A phenylalanine on one of the target's strands, just ahead of a glycine–aspartate loop, is the landmark of this site, which also takes in a second phenylalanine and several acidic side chains. The target is a glyoxalase from Gammaproteobacteria, possibly one domain of it, and the binder is a helical miniprotein of 88 residues.

Target sequence: MIEINGIAHLGIRIANFDRSIGFYRSLGFELTRDDPAEGVVVLSHPSGVVLNLLDSATSDNGNRNILMDEEQLYPGLTHIALQVADIVTAQREITALGLVITEGPVRFGDGSVSIFFRDPDRNVIELTQPQDNTI

Starting binder: MTLDEFLEEAGLTIFRQSAREVWDEAGGARFGPEEEDRKARKLLRAMRPARRLVDIIYESPSRDRAKAAFFELRHELVRAIFRIVRED

The predicted pose of the binder on its target:
Amino acid sequence: MIEINGIAHLGIRIANFDRSIGFYRSLGFELTRDDPAEGVVVLSHPSGVVLNLLDSATSDNGNRNILMDEEQLYPGLTHIALQVADIVTAQREITALGLVITEGPVRFGDGSVSIFFRDPDRNVIELTQPQDNTI
Amino acid sequence: MTLDEFLEEAGLTIFRQSAREVWDEAGGARFGPEEEDRKARKLLRAMRPARRLVDIIYESPSRDRAKAAFFELRHELVRAIFRIVRED
């Protein structure tokens, strides 16, 4: 039996290190490894979320998400969902940063509330507040 | 009928920004009022079967079902916009 103990990191191919580092730092991530010789940057959030930014992209696909912005639905990882305690505050901060909320706010039937937006390479980010009596 | 009015009537305002982006990408930004009205009314008819997904999003106690319905509804909307806006 393989015993998995959690997520170590998420790998994200990006077009521009400075742009993506700036974006994720505005969400509270910290630069914890900068290794341009290896083509990777590591960003860590105090919550334990870790992102590996990879510079191996050969094209930005016309500023479109190759999975989520196409008419054809291909299988793949569609988004990252990050949990927040207070979606109203989160929405205000996202808007104050000049970011565009692409979908939501949406209150789902279970009582959770989500907003969606894009990182600089159009990767889909969800912020979700669980229903009150959870976490 | 504008794109925004279609979204309100169809119960799809949670997708307002992303629907605008797809509409513009498909070529809809160049429409005058008469053509926008015609396309928006076709969208309203095309999206009628998807009303059940709207209900699932807001009423299902299952997060997984509600989230699946959300992404399916987004997909249906995106497909309908591309098809209808790009029709002659």
């Amino acid at each position: 039996m393989i015993e998995i103990n959690g997520i170590a990191h998420l790998g994200i191919r990006i077009a521009n290190f400075d742009r993506s580092i700036g974006f994720y730092r505005s969400l509270g991530f910290e630069l914890t490894r900068d290794d341009p010789a290896e083509g990777v940057v590591v960003l860590s959030h105090p919550s334990g979320v870790v992102l590996n930014l990879l510079d191996s992209a050969t094209s930005d696909n016309g500023n479109r998400n190759i999975l989520m912005d196409e008419e054809q639905l291909y299988p793949g990882l569609t988004h990252i969902a990050l949990q927040v305690a207070d979606i109203v505050t989160a929405q205000r901060e996202i808007t104050a940063l000049g970011l565009v909320i692409t979908e939501g706010p949406v209150r789902f039937g279970d009582g959770s509330v989500s907003i969606f937006f894009r990182d600089p390479d159009r990767n889909v980010i969800e912020l979700t507040q669980p229903q009150d009596n959870t976490i | 009928m504008t794109l925004d009015e279609f979204l309100e009537e169809a119960g799809l305002t949670i997708f307002r920004q992303s629907a605008r982006e797809v509409w513009d990408e498909a070529g809809g930004a160049r429409f005058g009022p008469e053509e926008e009205d015609r396309k928006a009314r076709k969208l309203l008819r095309a999206m009628r079967p998807a009303r059940r997904l709207v209900d699932i999003i807001y009423e299902s106690p299952s997060r997984d079902r509600a989230k699946a319905a959300f992404f399916e509804l987004r997909h249906e909307l995106v497909r309908a916009i591309f098809r209808i806006v790009r029709e002659d």

At the outset, the binder's helix 2 and the loop before it run along target residues V100 to V106. Helix 3 meets the landmark, target F108, and helix 4 reaches from there across target F116 to the loop carrying target M68 and E71. Every structure and outcome here is computed, with no experimental confirmation.

## Round 1: helices 2 and 4

When it comes to Q17→M/F70→I, predicted binding gets far worse. In the starting binder, Q17 rests against target V100, I101 and T102, while F70 sits among target E103, F108 and F116. The variant cannot be placed reliably, so its contacts are unknown. Isoleucine may fill the space by the target's two rings poorly, but neither change is tested alone. The start remains the working design.

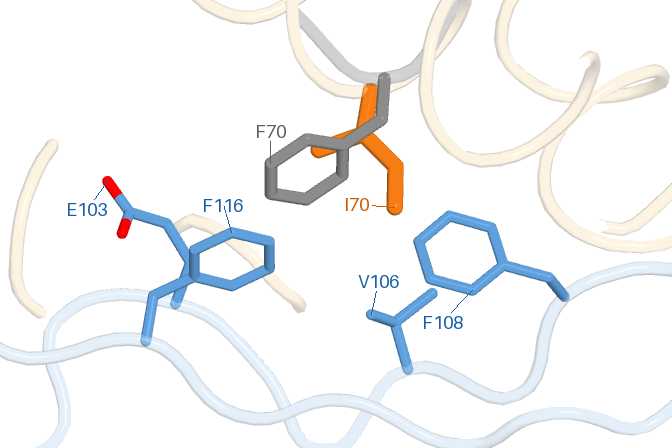
F70→I near target E103, V106, F108 and F116, with the variant laid onto the earlier pose, the old side chain gray, the new one orange and target residues blue. These views use one predicted model apiece and draw its polar contacts as dashes; the text goes by what most predictions agree on, which may be fewer bonds.

## Round 2: along helix 4

Against the working design, A66→S/F82→R wins on predicted affinity. Binder S66 lies against target F108, as the alanine did. Binder F82 leaned on target E71, whereas R82 sits near the like charge of target R64. Binder H75 gains a hydrogen bond to the backbone of target E71, but binder E21 loses its salt bridge to target R122 and binder R74 its bond to the backbone of target M68. These mixed contacts do not explain the gain. Both changes are carried forward.

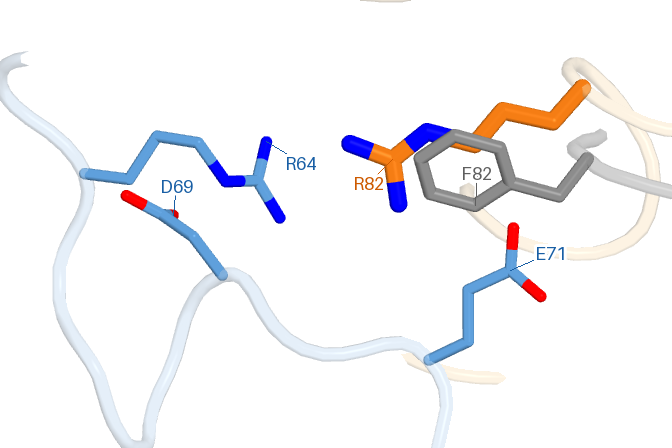
F82→R with target R64, D69 and E71.

## Round 3: helices 3 and 4

Next is Y58→H/K67→Q. Predicted verdict: a gain. Binder Y58 only grazed the target from V106 to G109, while the smaller H58 hydrogen-bonds to the backbone of target R107. Binder K67 touched target F108 and formed a salt bridge with target E126; Q67 hydrogen-bonds to that glutamate instead. Binder H75 loses its recent backbone bond. The histidine's specific contact is a plausible source of the gain, though the credit cannot be divided. Both changes join the working design.

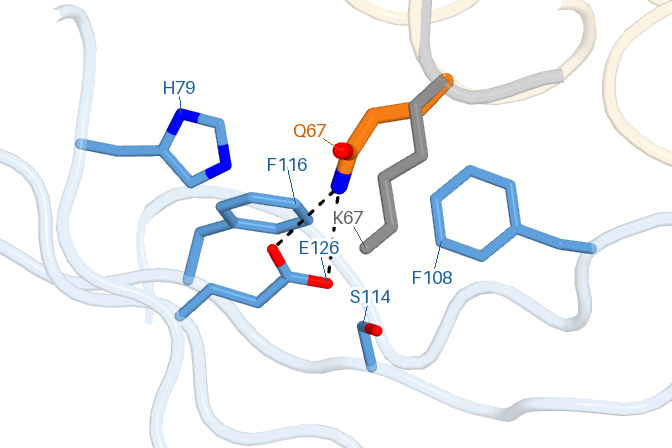
K67→Q with target H79, F108, S114, F116 and E126.

## Round 4: either side of a turn

With E59→P/R63→K, modelled binding gets far worse. Binder E59 hardly reached target G109, and P59 has no lasting contact. Binder R63 lay on target D110, hydrogen-bonded to target S112 and T128 and paired with target E126; K63 only touches target G109. Binder I57 and H58 lose their hold on target R107 to G109, although binder S66 gains a bond to that glycine's backbone. Proline, which lacks a backbone NH, may distort the end of helix 3. Neither change is kept.

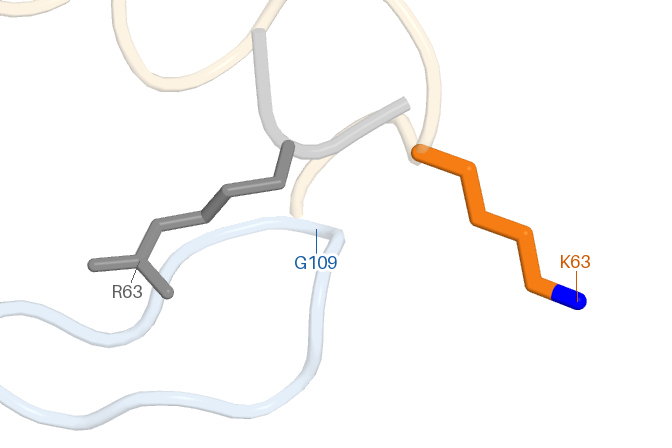
R63→K beside target G109, with the old binder laid onto the new pose.

## Round 5: helix 2 and a loop

Against the working design, Q17→E/F31→L roughly ties on predicted affinity. Binder E17 lies on target V100, I101 and T102 just as the similarly shaped glutamine did, suggesting that this spot tolerates a negative charge. Binder residue 31 makes no stable contact in either form. The working design stands.

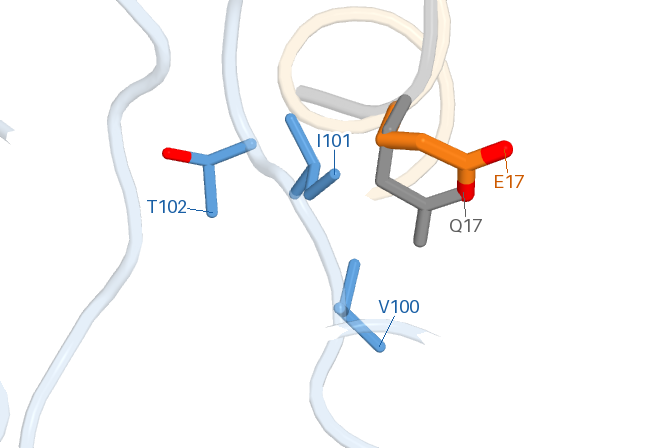
Q17→E with target V100, I101 and T102.

## Round 6: a charge reversal

The change is R30→E. Computed verdict: neutral. This binder loop position has no settled contact with the target as either arginine or glutamate, which probably explains why its charge matters so little. R30 stays.

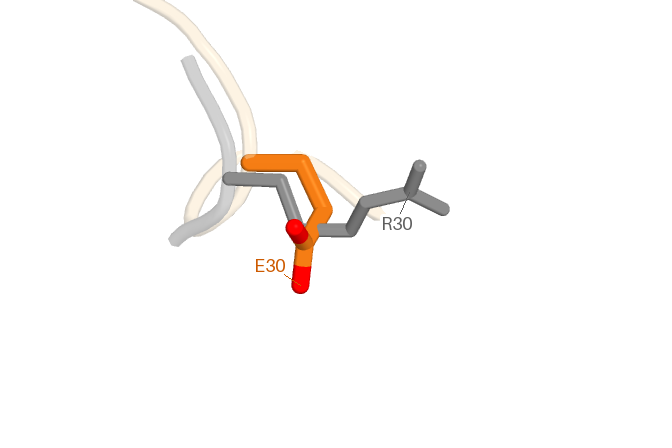
R30→E, with no target residue near enough to draw.

## Round 7: the middle of helix 4

Now, when it comes to F70→P, predicted binding gets far worse. The binder's ring touched target E103, V106, F108 and F116, and proline reaches only F108. The disturbance spreads to helix 2, where binder S18 loses hydrogen bonds to target T102 and E103, and new contacts from binder Q17, F71 and R74 do not compensate. This single change shows that the position is sensitive, though lost packing and a bent helix could both contribute. F70 stays.

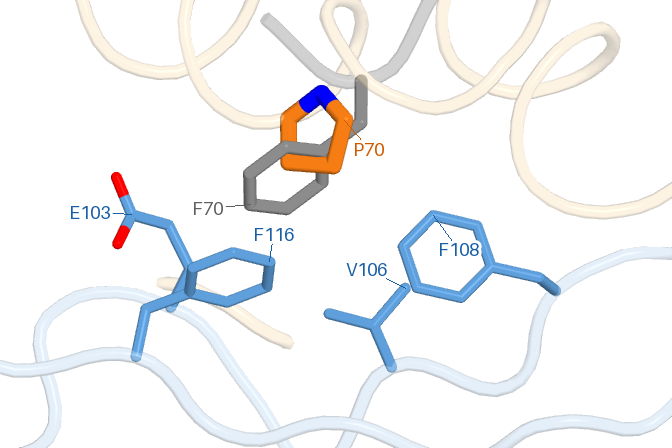
F70→P with target E103, V106, F108 and F116.

## Round 8: around target F108

Against the working design, I57→L/S66→K loses heavily on predicted affinity. Binder I57 and S66 both rested on target F108, and I57 also made a backbone hydrogen bond with target G109. No dependable pose emerges for the variant. Leucine is the more conservative substitution, so crowding by the long lysine is a reasonable but unproven explanation. Both changes are dropped.

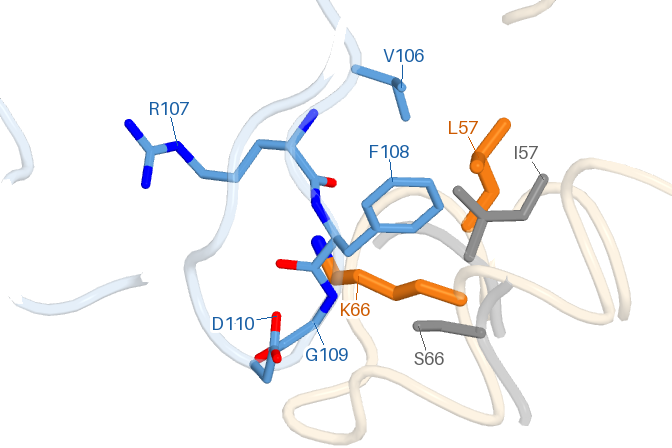
I57→L/S66→K near target V106 to D110, with the variant laid onto the earlier pose.

## Round 9: helices 2 and 3

Next is Q17→K/H58→F. Predicted verdict: a loss. Binder K17 still touches target T102 but leaves target V100 and I101. Binder F58 cannot make the histidine's hydrogen bond to the backbone of target R107, and it only skims the surface, as the original tyrosine did. That fits a useful role for the bond, although the lysine may share the blame. Neither change is kept.

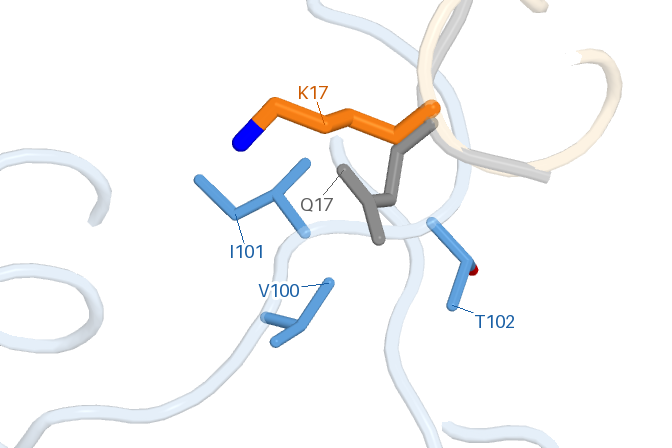
Q17→K with target V100, I101 and T102.

## Round 10: the start of helix 4

With R63→L, expected binding stays about where it was. The binder gives up hydrogen bonds to target S112 and T128 and the salt bridge to target E126, while leucine settles against target F108 and D110. Nonpolar packing may offset the lost polar contacts. Since the arginine is replaceable, suspicion in round 4 shifts toward the proline, without clearing the lysine. R63 stays.

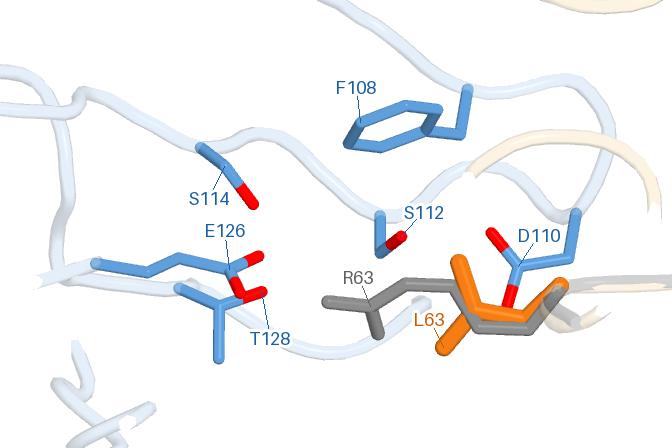
R63→L with target F108, D110, S112, S114, E126 and T128.

## Round 11: two hydrophobic positions

Against the working design, I57→F/F71→L loses by a wide margin on modelled affinity. Binder F57 touches target V106 and F108 but lacks the backbone bond to target G109. Binder F71 sat against target M68, H79 and F116, whereas L71 scarcely reaches M68. Binder I14 and H58 also lose their contacts, while binder S66 and H75 pick up new ones. Too much bulk at 57, too little at 71, or both may shift the fit. The pair is dropped.

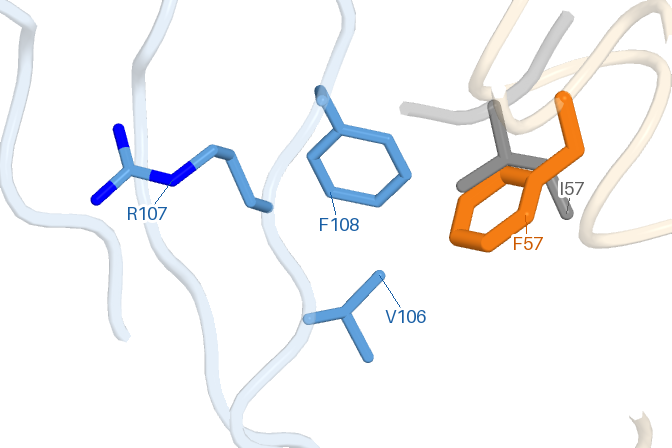
I57→F with target V106, R107 and F108.

## Round 12: two histidines

The changes are H58→R/H75→R. Computed verdict: a loss. Binder R75 lies on target L73 as the histidine did, but binder R58 loses the bond to the backbone of target R107 and merely brushes that stretch. As in round 9, the decline accompanies the loss of this bond, making position 58 the likelier cause. Both histidines stay.

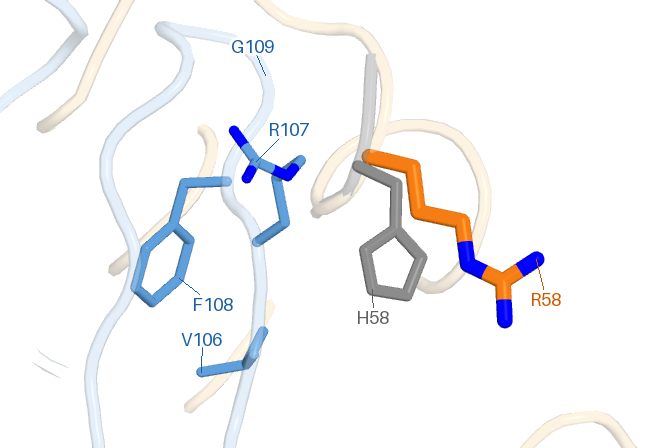
H58→R with target V106, R107, F108 and G109.

## Round 13: facing target L73

When it comes to H75→I, predicted binding holds roughly level. Isoleucine keeps the contact with target L73, while binder F71 slips away from target M68 at no clear cost. Histidine, arginine and isoleucine all reach the target's leucine, so that contact seems undemanding about chemistry. The working design is unchanged.

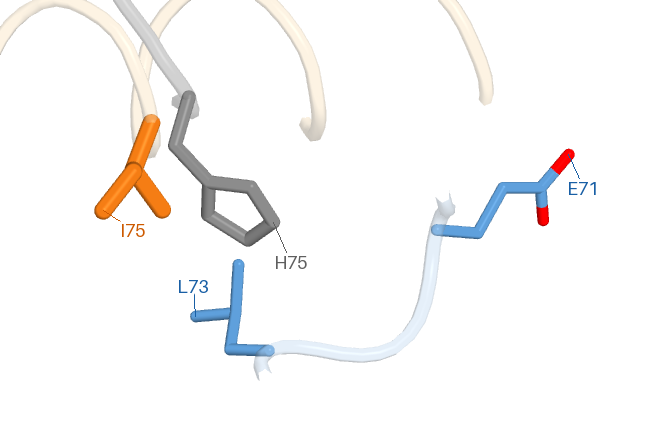
H75→I with target E71 and L73.

## Round 14: the far end of helix 4

Against the working design, R82→H about ties on computed affinity. Binder R82 sat near target R64, whereas H82 rests on target E71 and hydrogen-bonds to it. Binder H75 also engages that glutamate. The contacts look more favorable, so they do not account for the flat result. R82 stays.

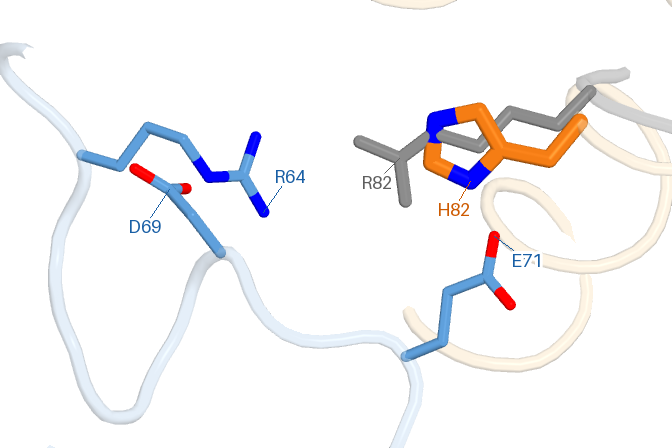
R82→H with target R64, D69 and E71.

## Round 15: a loop and helix 3

Next is I14→A/I57→M. Predicted verdict: neutral. Binder A14 keeps the backbone bond to target G104 but no longer touches target V106. Binder M57 now covers that valine while retaining the contact with target F108 and the backbone bond to target G109, which binder S66 also bonds to. The flexible methionine may make up for the shorter alanine, and both backbone links survive, unlike in round 11. Neither change is adopted.

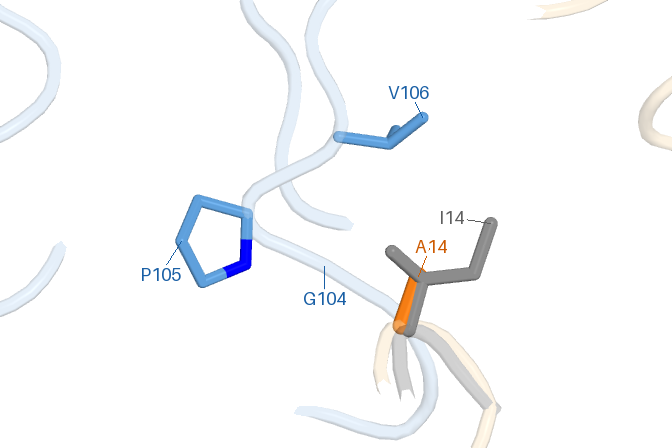
I14→A with target G104, P105 and V106.

## Round 16: neighbors on helix 4

With S66→W/Q67→M, modelled binding gets far worse. Binder W66 spreads beyond target F108 onto G109 and D110, but binder M67 loses the hydrogen bond to target E126 and finds no lasting partner. Binder F71 also comes off target F116. The tryptophan may prop the helix away from the surface, echoing the large residue at 66 in round 8, though the lost polar bond could matter as much. Both changes are dropped.

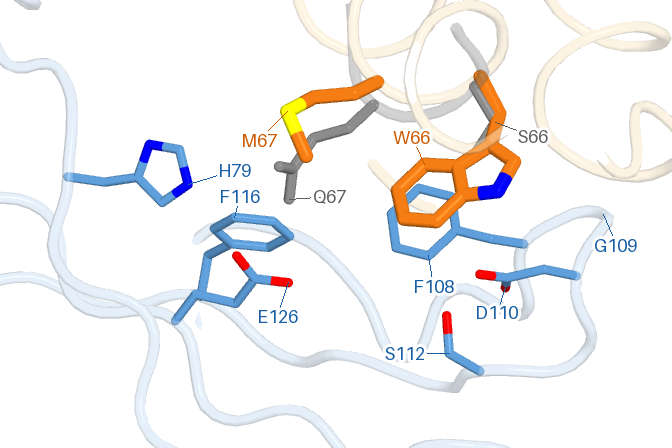
S66→W/Q67→M with target residues including F108, G109, D110, F116 and E126.

## Round 17: a valine on helix 4

Against the working design, V78→F wins on predicted affinity. Binder V78 had no stable contact with the target, and the larger F78 just grazes target E103. The gain belongs to this change alone, but so light a touch does not explain it. The ring might fill space at the interface rim or steady the binder's own helices. F78 is carried forward.

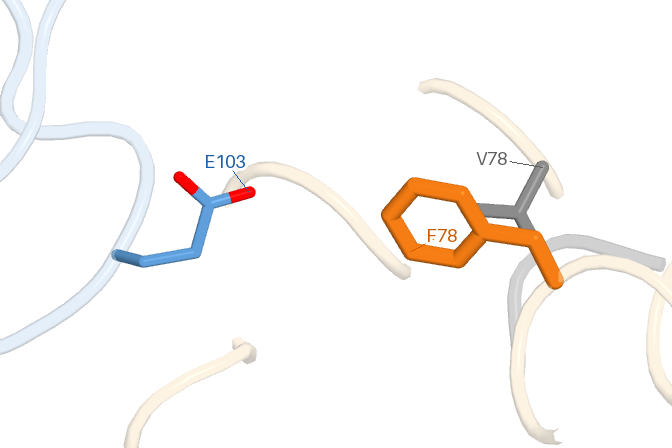
V78→F beside target E103.

## Round 18: the face of helix 2

The changes are Q17→A/E21→I. Computed verdict: neutral. Binder A17 keeps contact with target T102 but not with V100 or I101. Binder E21 pairs with target R122 again in the working design, and I21 makes no lasting contact. Both side chains therefore appear dispensable, which also points toward their partner changes as suspects in rounds 1 and 9, where position 17 varied. The working design stands.

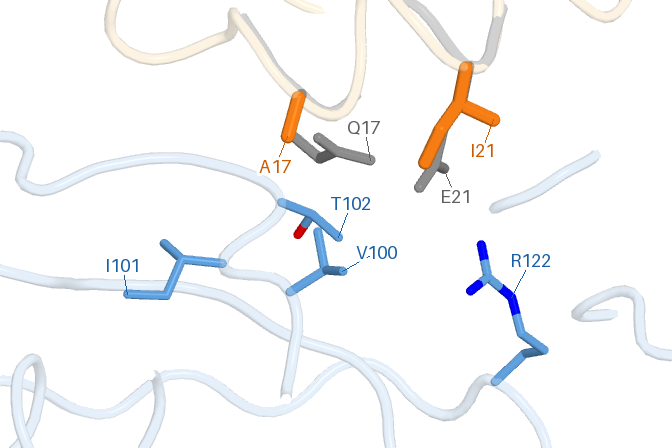
Q17→A/E21→I with target V100, I101, T102 and R122.

## The resulting design

The best design carries Y58→H/A66→S/K67→Q/V78→F/F82→R, from rounds 2, 3 and 17. It is predicted to bind far better than the start, with a confidently modelled interface.

Final binder: MTLDEFLEEAGLTIFRQSAREVWDEAGGARFGPEEEDRKARKLLRAMRPARRLVDIIHESPSRDRSQAAFFELRHELFRAIRRIVRED

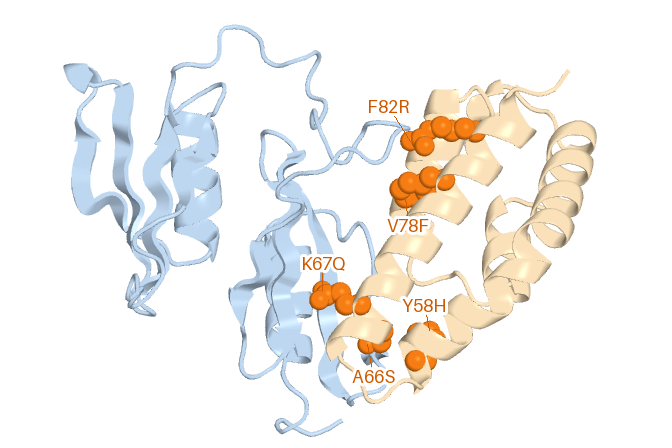
The whole final complex, with the target pale blue, the binder pale orange and side chains that differ from the start as orange spheres.

## What this target wants

The predictions favor an aromatic center, with binder F70 against target F108 and F116, and binder F71 against target M68, H79 and F116. Every variant replacing either ring fares far worse, though only F70 is changed alone. Around this center, binder residues 14, 18, 57 and 60 make backbone hydrogen bonds to target G104, T102, G109 and D110, respectively. Isoleucine or methionine at binder position 57 preserves that link.

The favored binders also have histidine at 58 for the backbone of target R107, a small residue at 66 beside target F108, and a polar partner for target E126 at 67, all inferred from paired changes. Phenylalanine at 78 is the only isolated gain. Binder positions 14, 17, 21, 30, 31, 63, 75 and 82 each accept at least one substitute with little predicted effect.

The predictions argue against proline in the contacting helices, bulky residues at 66, aliphatic replacements for the central rings, and changes that loosen helix 3 from the target backbone between R107 and G109.